Exploring an antibody interface with a CBS domain protein

The target is a CBS domain-containing protein from Alphaproteobacteria.

Target sequence: MNIAQIIAHRDAGVVTCRADHSVAEAVALLRAHQIGAMPVVDETGAVQGIFSERDVIRCLDELGADALSAPVSDAMTSPPVTASPQMSEPEALGLMTMRRIRHLPVVENGRMIDFVSIGDLVKAHIDQIEQEASEMRNYIRSA

Starting antibody Fv, with heavy and light chains each numbered sequentially: VH: QVQLQESGPGLVEPSGTLSLTCAVSGGSVGGDAYWTWVRQTPGTGLEWIGEIDSEGNPNYNPSLKSRVTISVDKSKNQFSLKLSSVIAADTAAYYCARLSTSRMALDYWGQGTLVTVSS VL: DIQMTQSPSSLSASVGDRVSITCRASQNIQAWLNWYQQKPGKAPKLLINAGSRLQSGVPSRVSGSGSGTDFTLTISSLQSEDFATYYCQQTYDLPYTFGQGTKVEIK

Backbone model:
Amino acid sequence: MNIAQIIAHRDAGVVTCRADHSVAEAVALLRAHQIGAMPVVDETGAVQGIFSERDVIRCLDELGADALSAPVSDAMTSPPVTASPQMSEPEALGLMTMRRIRHLPVVENGRMIDFVSIGDLVKAHIDQIEQEASEMRNYIRSA
Amino acid sequence: QVQLQESGPGLVEPSGTLSLTCAVSGGSVGGDAYWTWVRQTPGTGLEWIGEIDSEGNPNYNPSLKSRVTISVDKSKNQFSLKLSSVIAADTAAYYCARLSTSRMALDYWGQGTLVTVSS
Amino acid sequence: DIQMTQSPSSLSASVGDRVSITCRASQNIQAWLNWYQQKPGKAPKLLINAGSRLQSGVPSRVSGSGSGTDFTLTISSLQSEDFATYYCQQTYDLPYTFGQGTKVEIK
Repeated sequence: MNIAQIIAHRDAGVVTCRADHSVAEAVALLRAHQIGAMPVVDETGAVQGIFSERDVIRCLDELGADALSAPVSDAMTSPPVTASPQMSEPEALGLMTMRRIRHLPVVENGRMIDFVSIGDLVKAHIDQIEQEASEMRNYIRSA
Repeated sequence: QVQLQESGPGLVEPSGTLSLTCAVSGGSVGGDAYWTWVRQTPGTGLEWIGEIDSEGNPNYNPSLKSRVTISVDKSKNQFSLKLSSVIAADTAAYYCARLSTSRMALDYWGQGTLVTVSS
Repeated sequence: DIQMTQSPSSLSASVGDRVSITCRASQNIQAWLNWYQQKPGKAPKLLINAGSRLQSGVPSRVSGSGSGTDFTLTISSLQSEDFATYYCQQTYDLPYTFGQGTKVEIK
């Protein structure tokens, strides 16, 4: 099972920020959308990094009050670990485990097409397995 | 402002144990980082020895794994290197450094300390 | 282990010259490539992470490019403080490995 198959039915309204936003602005976006992480993208949609609550805590630990006025480019995690649509699920999960990351931008032709968590990958995989099992049961019954 | 400083004996007898400590100031070994040892010789260049996170989970270079131990001491804000059964080839400048998890790069280094294994 | 190969091993240059150093990884490391500068008797200093991301306090004449297996460090107009040895390093997979170094010397 590859990433393209797993994300095929998702409605991808991904919340993003820009590298020149302040940390304070990026934190407000995370809070407003009730998310723990978001991709940092440029005007072409290319992923520059990932900004997360972990990065906020690190930045506060290192800079104190100055953290909130810093640009996202200083606080973000970069380079981003990314996936292609052709990457297998085990490969993606292995990469996320090795790098201790919970979110993975999916990139095609230099542009982000989705932003998935470990939980999103597992849920999509479980839903697909359940759909295939239901179809097999229906096929067997009609035979 | 993270600063790192190596300390320990500069001379070790063959088959002995090389033991170094890195004092961390301007930051905490409990922070989100990997606390790293690197060594350098003219012949082998820079060699990553290993690292340890704030929870005490190490990763070691497979080439040294049987002889290396890295430890973290949060109460002293220090981490340490022990390399057992040393040989002449272990003579090197030893550096402690911090691996930033947001950059995956060694962004702070100690000044280095030369350790000589007498043959 | 991922092997990192720098080219050239050394070069001679004058103040004002443009110099380039290449680093090749034995496998695809995406953008997980760092560049360090080291002067005699000193620890390495991080210049660039992520192949091209310049560290704070590093002059803009220093730049990095590349991804995958082939990376380049460029100094556009060499200054007296740039005479040093430069190392690339991958942090894509354990153990993290360095190139053998490139010594930039005064002509």

All structures and binding effects here are model predictions, and experiments might show something different.

Heavy Ser102, in CDR-H3, packs against target Arg58 and Thr77 and forms a backbone-to-backbone hydrogen bond with Ser78. What does the first trial, heavy Ser102→Asn, do?

Result: The variant scores above the starting design and becomes the baseline. Asn keeps those contacts and adds a hydrogen bond to the backbone of target Met76, probably because its amide reaches farther than a hydroxyl. Nearby, heavy Arg103 gains a bond to the target's Ser73 backbone, while light Asn49 loses one to Ser78.

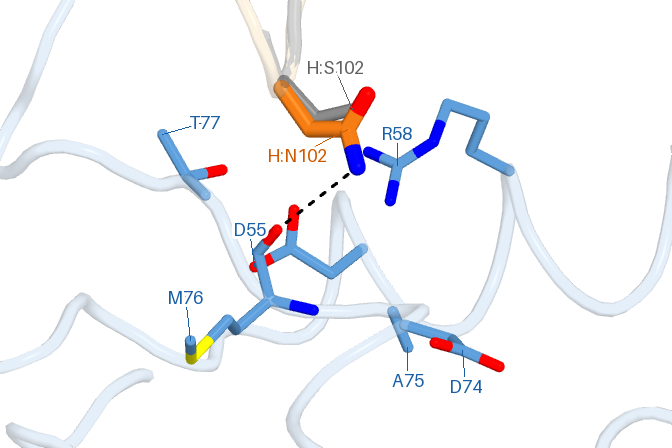
Heavy Ser102→Asn, with the old side chain in gray, the new one in orange and target residues, including Arg58, Met76 and Thr77, in blue. Here and below, any dashes link polar atoms that lie close in one sampled model; the description keeps to bonds found in a majority of the models.

Light Trp32, in CDR-L1, rests against target Pro79, Pro80, Val81 and Arg99. How does a smaller aromatic ring fare in light Trp32→Phe?

Result: This is a far better predicted binder, and it becomes the baseline. Phe touches the same residues, and some heavy-chain contacts are lost, so the contacts do not explain the gain. The smaller ring may simply fit more comfortably.

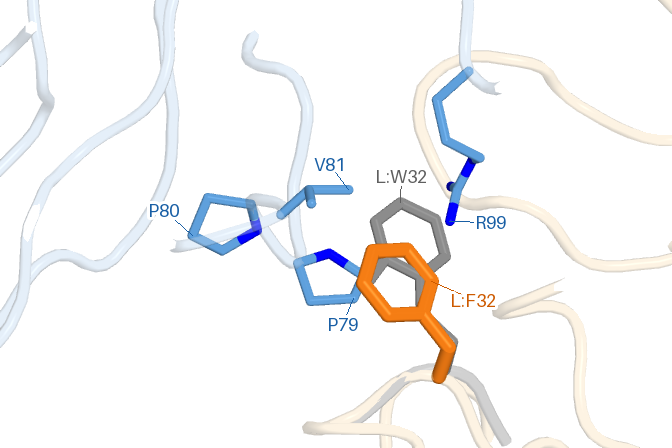
Light Trp32→Phe beside target Pro79, Pro80, Val81 and Arg99.

Light Phe32 now covers that patch of prolines, valine and arginine. What happens with light Phe32→Leu, which is hydrophobic but has no ring?

Result: The calculation disfavors the change, so Phe stays. Leu retains target Pro79 and Val81 but gives up Pro80 and Arg99. It may be covering less of the patch while offering no polar interaction in return.

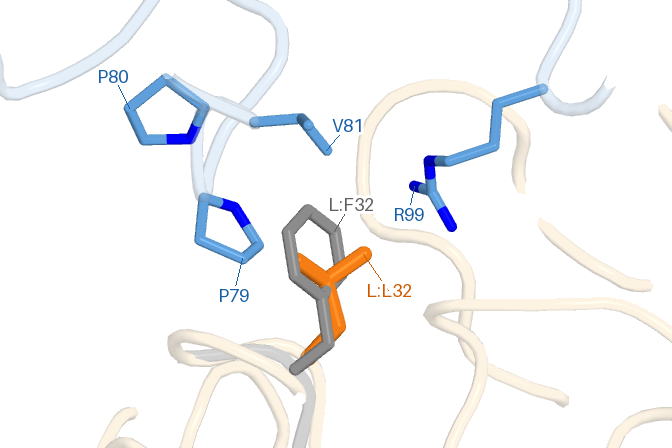
Light Phe32→Leu near target Pro79, Pro80, Val81 and Arg99.

Light Asn49, a framework residue, only grazes target Ser78 and Pro79. How does the design respond to light Asn49→Leu?

Result: It scores far below the baseline. Leu finds no lasting contact, and the antibody shifts on the target. Heavy Asp32 and Asn102 lose their contacts with target Arg58, while CDR-H3 picks up Met98 and Arg99. The polar Asn may help maintain the binding orientation despite touching so little.

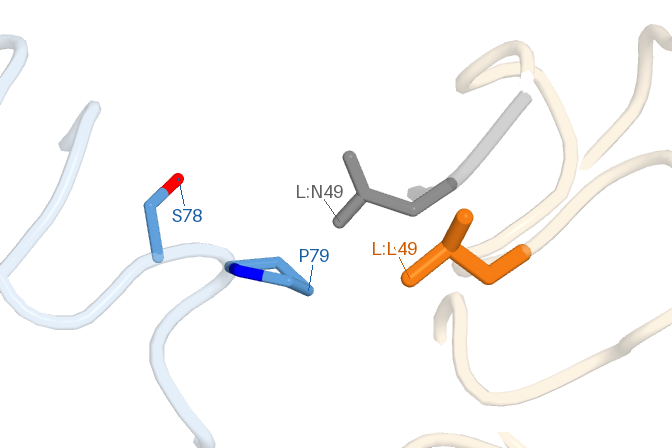
Light Asn49→Leu near target Ser78 and Pro79.

Heavy Thr101, in CDR-H3, makes only glancing contact with target Arg54, Arg58 and Thr77. What comes of a much larger side chain, heavy Thr101→Tyr?

Result: The score is about level with the baseline, and Thr is kept. Tyr packs against target Arg54 and hydrogen-bonds to it, but heavy Asp32 loses its salt bridge to Arg58. The gain and loss may cancel.

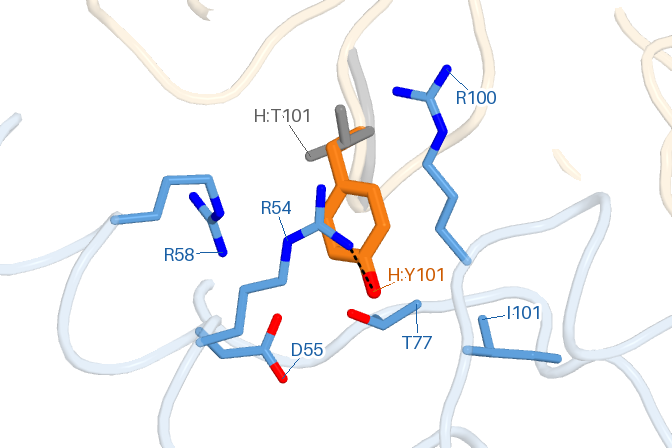
Heavy Thr101→Tyr with target residues including Arg54, Arg58 and Thr77.

Light Asp93, in CDR-L3, lies against target Met98. Does it matter if the acid is lengthened by light Asp93→Glu?

Result: The calculation has no real preference, so Asp remains. Glu makes no steady contact with the target, which suggests that this residue's contact with Met98 contributes little.

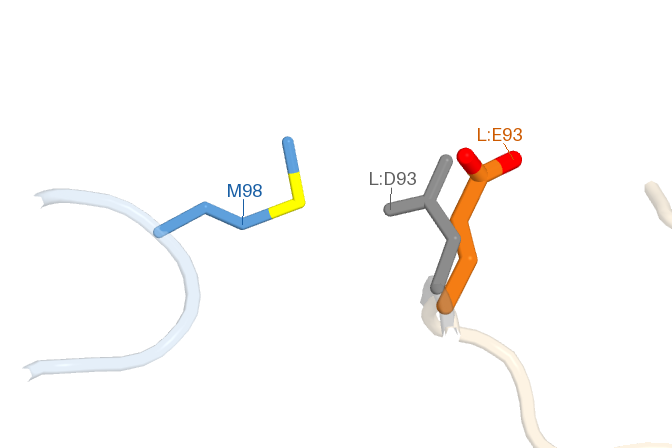
Light Asp93→Glu near target Met98.

Heavy Asn102 packs against target Arg58 and Thr77 and bonds to the backbones of Met76 and Ser78. Where does heavy Asn102→Thr leave the design?

Result: It is a poorer predicted binder than the baseline. Thr preserves the packing and the Ser78 bond but loses the Met76 bond, and heavy Arg103 lets go of target Ser73. Ser lacked the same bonds, supporting the idea that a short hydroxyl side chain cannot replace the amide here.

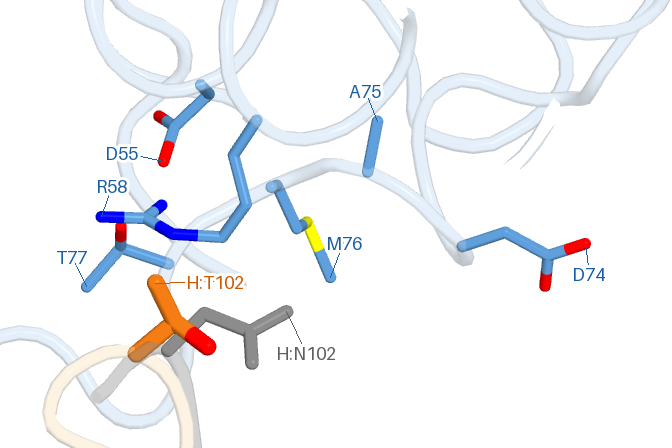
Heavy Asn102→Thr with target residues including Arg58, Met76 and Thr77.

Besides target Pro79, Pro80 and Val81, light Phe32 touches the positively charged Arg99. What is the effect of placing an acid there with light Phe32→Glu?

Result: The change is strongly disfavored by the calculation. Glu forms a salt bridge with Arg99, but of the packing only Pro79 remains. The bridge probably cannot repay the cost of stripping water from a charge beside a largely nonpolar surface.

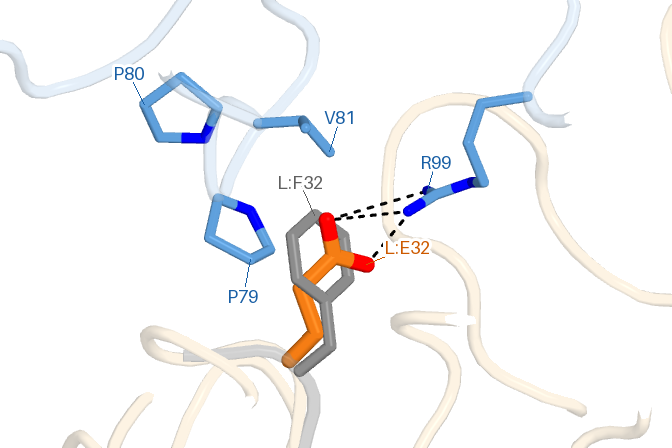
Light Phe32→Glu beside target Pro79, Pro80, Val81 and Arg99.

The neighboring light Ala31 also packs against target Pro79. What does extra hydrophobic bulk do in light Ala31→Ile?

Result: This variant falls far below the baseline in score. Ile still touches just Pro79, so the contacts leave the drop unexplained. Its branched side chain might crowd the site or strain CDR-L1.

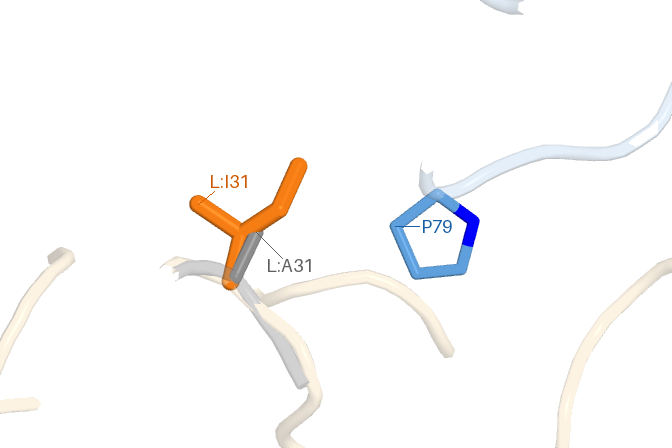
Light Ala31→Ile next to target Pro79.

Light Asp93 carries a negative charge alongside the uncharged target Met98 that it touches. What follows when light Asp93→Asn removes the charge?

Result: Predicted binding is essentially unchanged, and the baseline stands. Asn packs against Met98 as Asp does. Taken with the Glu trial, this suggests that neither the charge nor the exact length matters much.

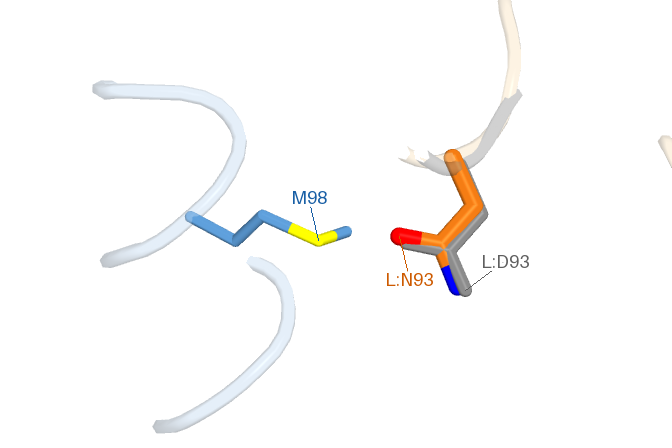
Light Asp93→Asn next to target Met98.

Light Leu94, also in CDR-L3, just brushes target Met98. How does its isomer compare in light Leu94→Ile?

Result: The two score about the same, and Leu stays. Ile does pack against Met98, and heavy Tyr34 gains a hydrogen bond to target Arg54. Again, contact with Met98 seems to count for little.

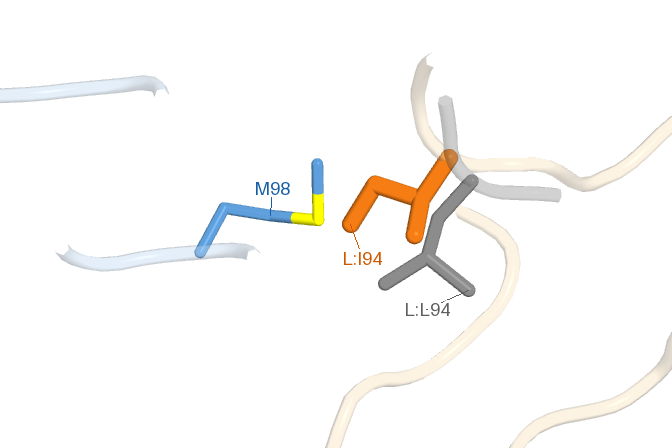
Light Leu94→Ile near target Met98.

Heavy Asp53, in CDR-H2, forms a salt bridge with target Arg100. What does a longer reach mean for this pair in heavy Asp53→Glu?

Result: The calculation favors neither acid, so Asp is retained. Glu makes the same salt bridge, and the flexibility of both partners probably accommodates the extra length.

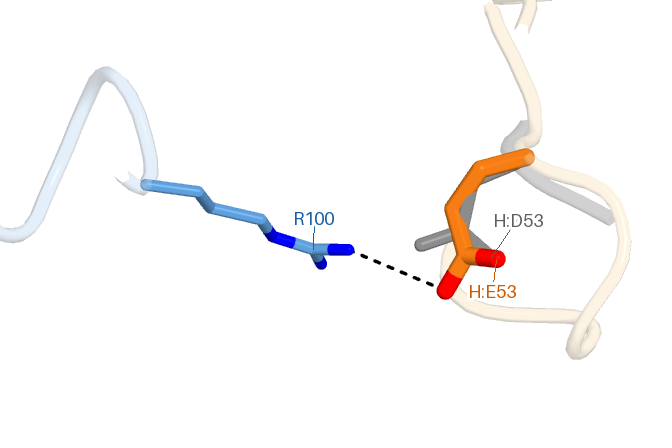
Heavy Asp53→Glu beside target Arg100.

Light Phe32 still spans target Pro79, Pro80, Val81 and Arg99. How does a small, neutral, polar residue do in light Phe32→Asn?

Result: It scores roughly even with the baseline, which keeps Phe. Asn trades the packing for a hydrogen bond to Arg99, and heavy Glu51 replaces heavy Asp53 as the salt-bridge partner of target Arg100. These adjustments may compensate, without the charge that Glu brought to light position 32. A ring is evidently not the only workable option.

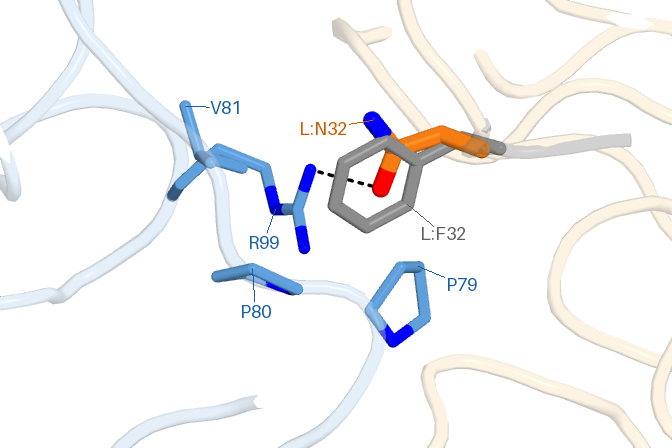
Light Phe32→Asn near target Pro79, Pro80, Val81 and Arg99.

Light Tyr92, in CDR-L3, packs against target Leu95 and uses its backbone to hydrogen-bond with Arg99. What happens when light Tyr92→Ala trims the side chain?

Result: The design becomes a poorer predicted binder, so Tyr stays. The backbone bond survives, but the Leu95 packing disappears, as does the bond from light Gln30 to the target's Thr82 backbone. The ring probably supplies useful hydrophobic contact and may also steady CDR-L1.

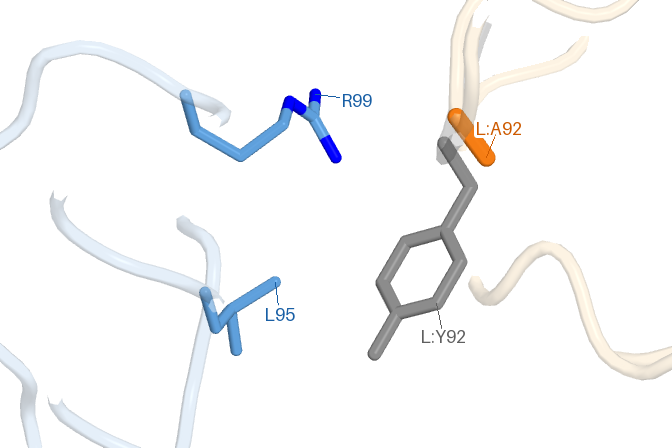
Light Tyr92→Ala near target Leu95 and Arg99.

Heavy Asp53 remains paired with target Arg100. What does a neutral amide do in its place, in heavy Asp53→Gln?

Result: The variant scores below the baseline and is not kept. The salt bridge becomes a hydrogen bond, and heavy Asp32 loses its bridges to target Arg54 and Arg58. Since the similarly sized Glu was tolerated, the missing charge is the likely cause.

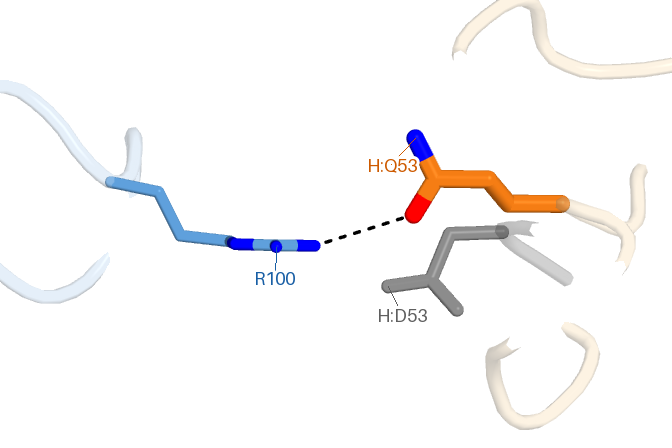
Heavy Asp53→Gln beside target Arg100.

The best design overall carries heavy Ser102→Asn and light Trp32→Phe. It is a far better predicted binder than the starting antibody, with a confidently modelled interface.

Final sequence: VH: QVQLQESGPGLVEPSGTLSLTCAVSGGSVGGDAYWTWVRQTPGTGLEWIGEIDSEGNPNYNPSLKSRVTISVDKSKNQFSLKLSSVIAADTAAYYCARLSTNRMALDYWGQGTLVTVSS VL: DIQMTQSPSSLSASVGDRVSITCRASQNIQAFLNWYQQKPGKAPKLLINAGSRLQSGVPSRVSGSGSGTDFTLTISSLQSEDFATYYCQQTYDLPYTFGQGTKVEIK

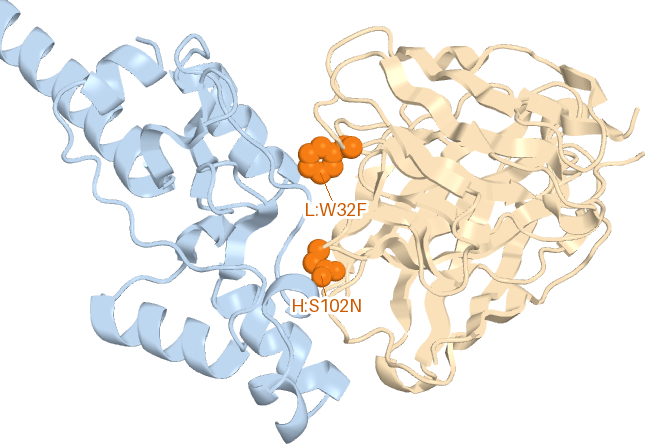
The final complex, with the target in pale blue, the antibody in pale orange and the changed side chains, heavy Asn102 and light Phe32, as orange spheres.

For the heavy chain, the predictions favor polar and charged partners for this target. Position 53 does best with an acid, Asp or Glu, facing target Arg100, and Asn102 suits the exposed backbone at Met76 better than Ser or Thr. Heavy Asp32 pairs with target Arg54 and Arg58, and heavy Arg103 bonds to the backbone of Ser73, Asp74 and Met76, although neither binder residue was varied.

For the light chain, the predictions favor Phe32 over the target's Pro79, Pro80, Val81 and Arg99, with Asn a comparable alternative. They also favor a small Ala31 against Pro79, the ring of Tyr92 against Leu95, and a polar Asn49 near Ser78. The changes tried at light 93 and 94 and heavy 101 make little difference. The calculation argues against Trp, Leu or Glu at light 32, Ile at light 31, Leu at light 49, Ala at light 92 and loss of the charge at heavy 53.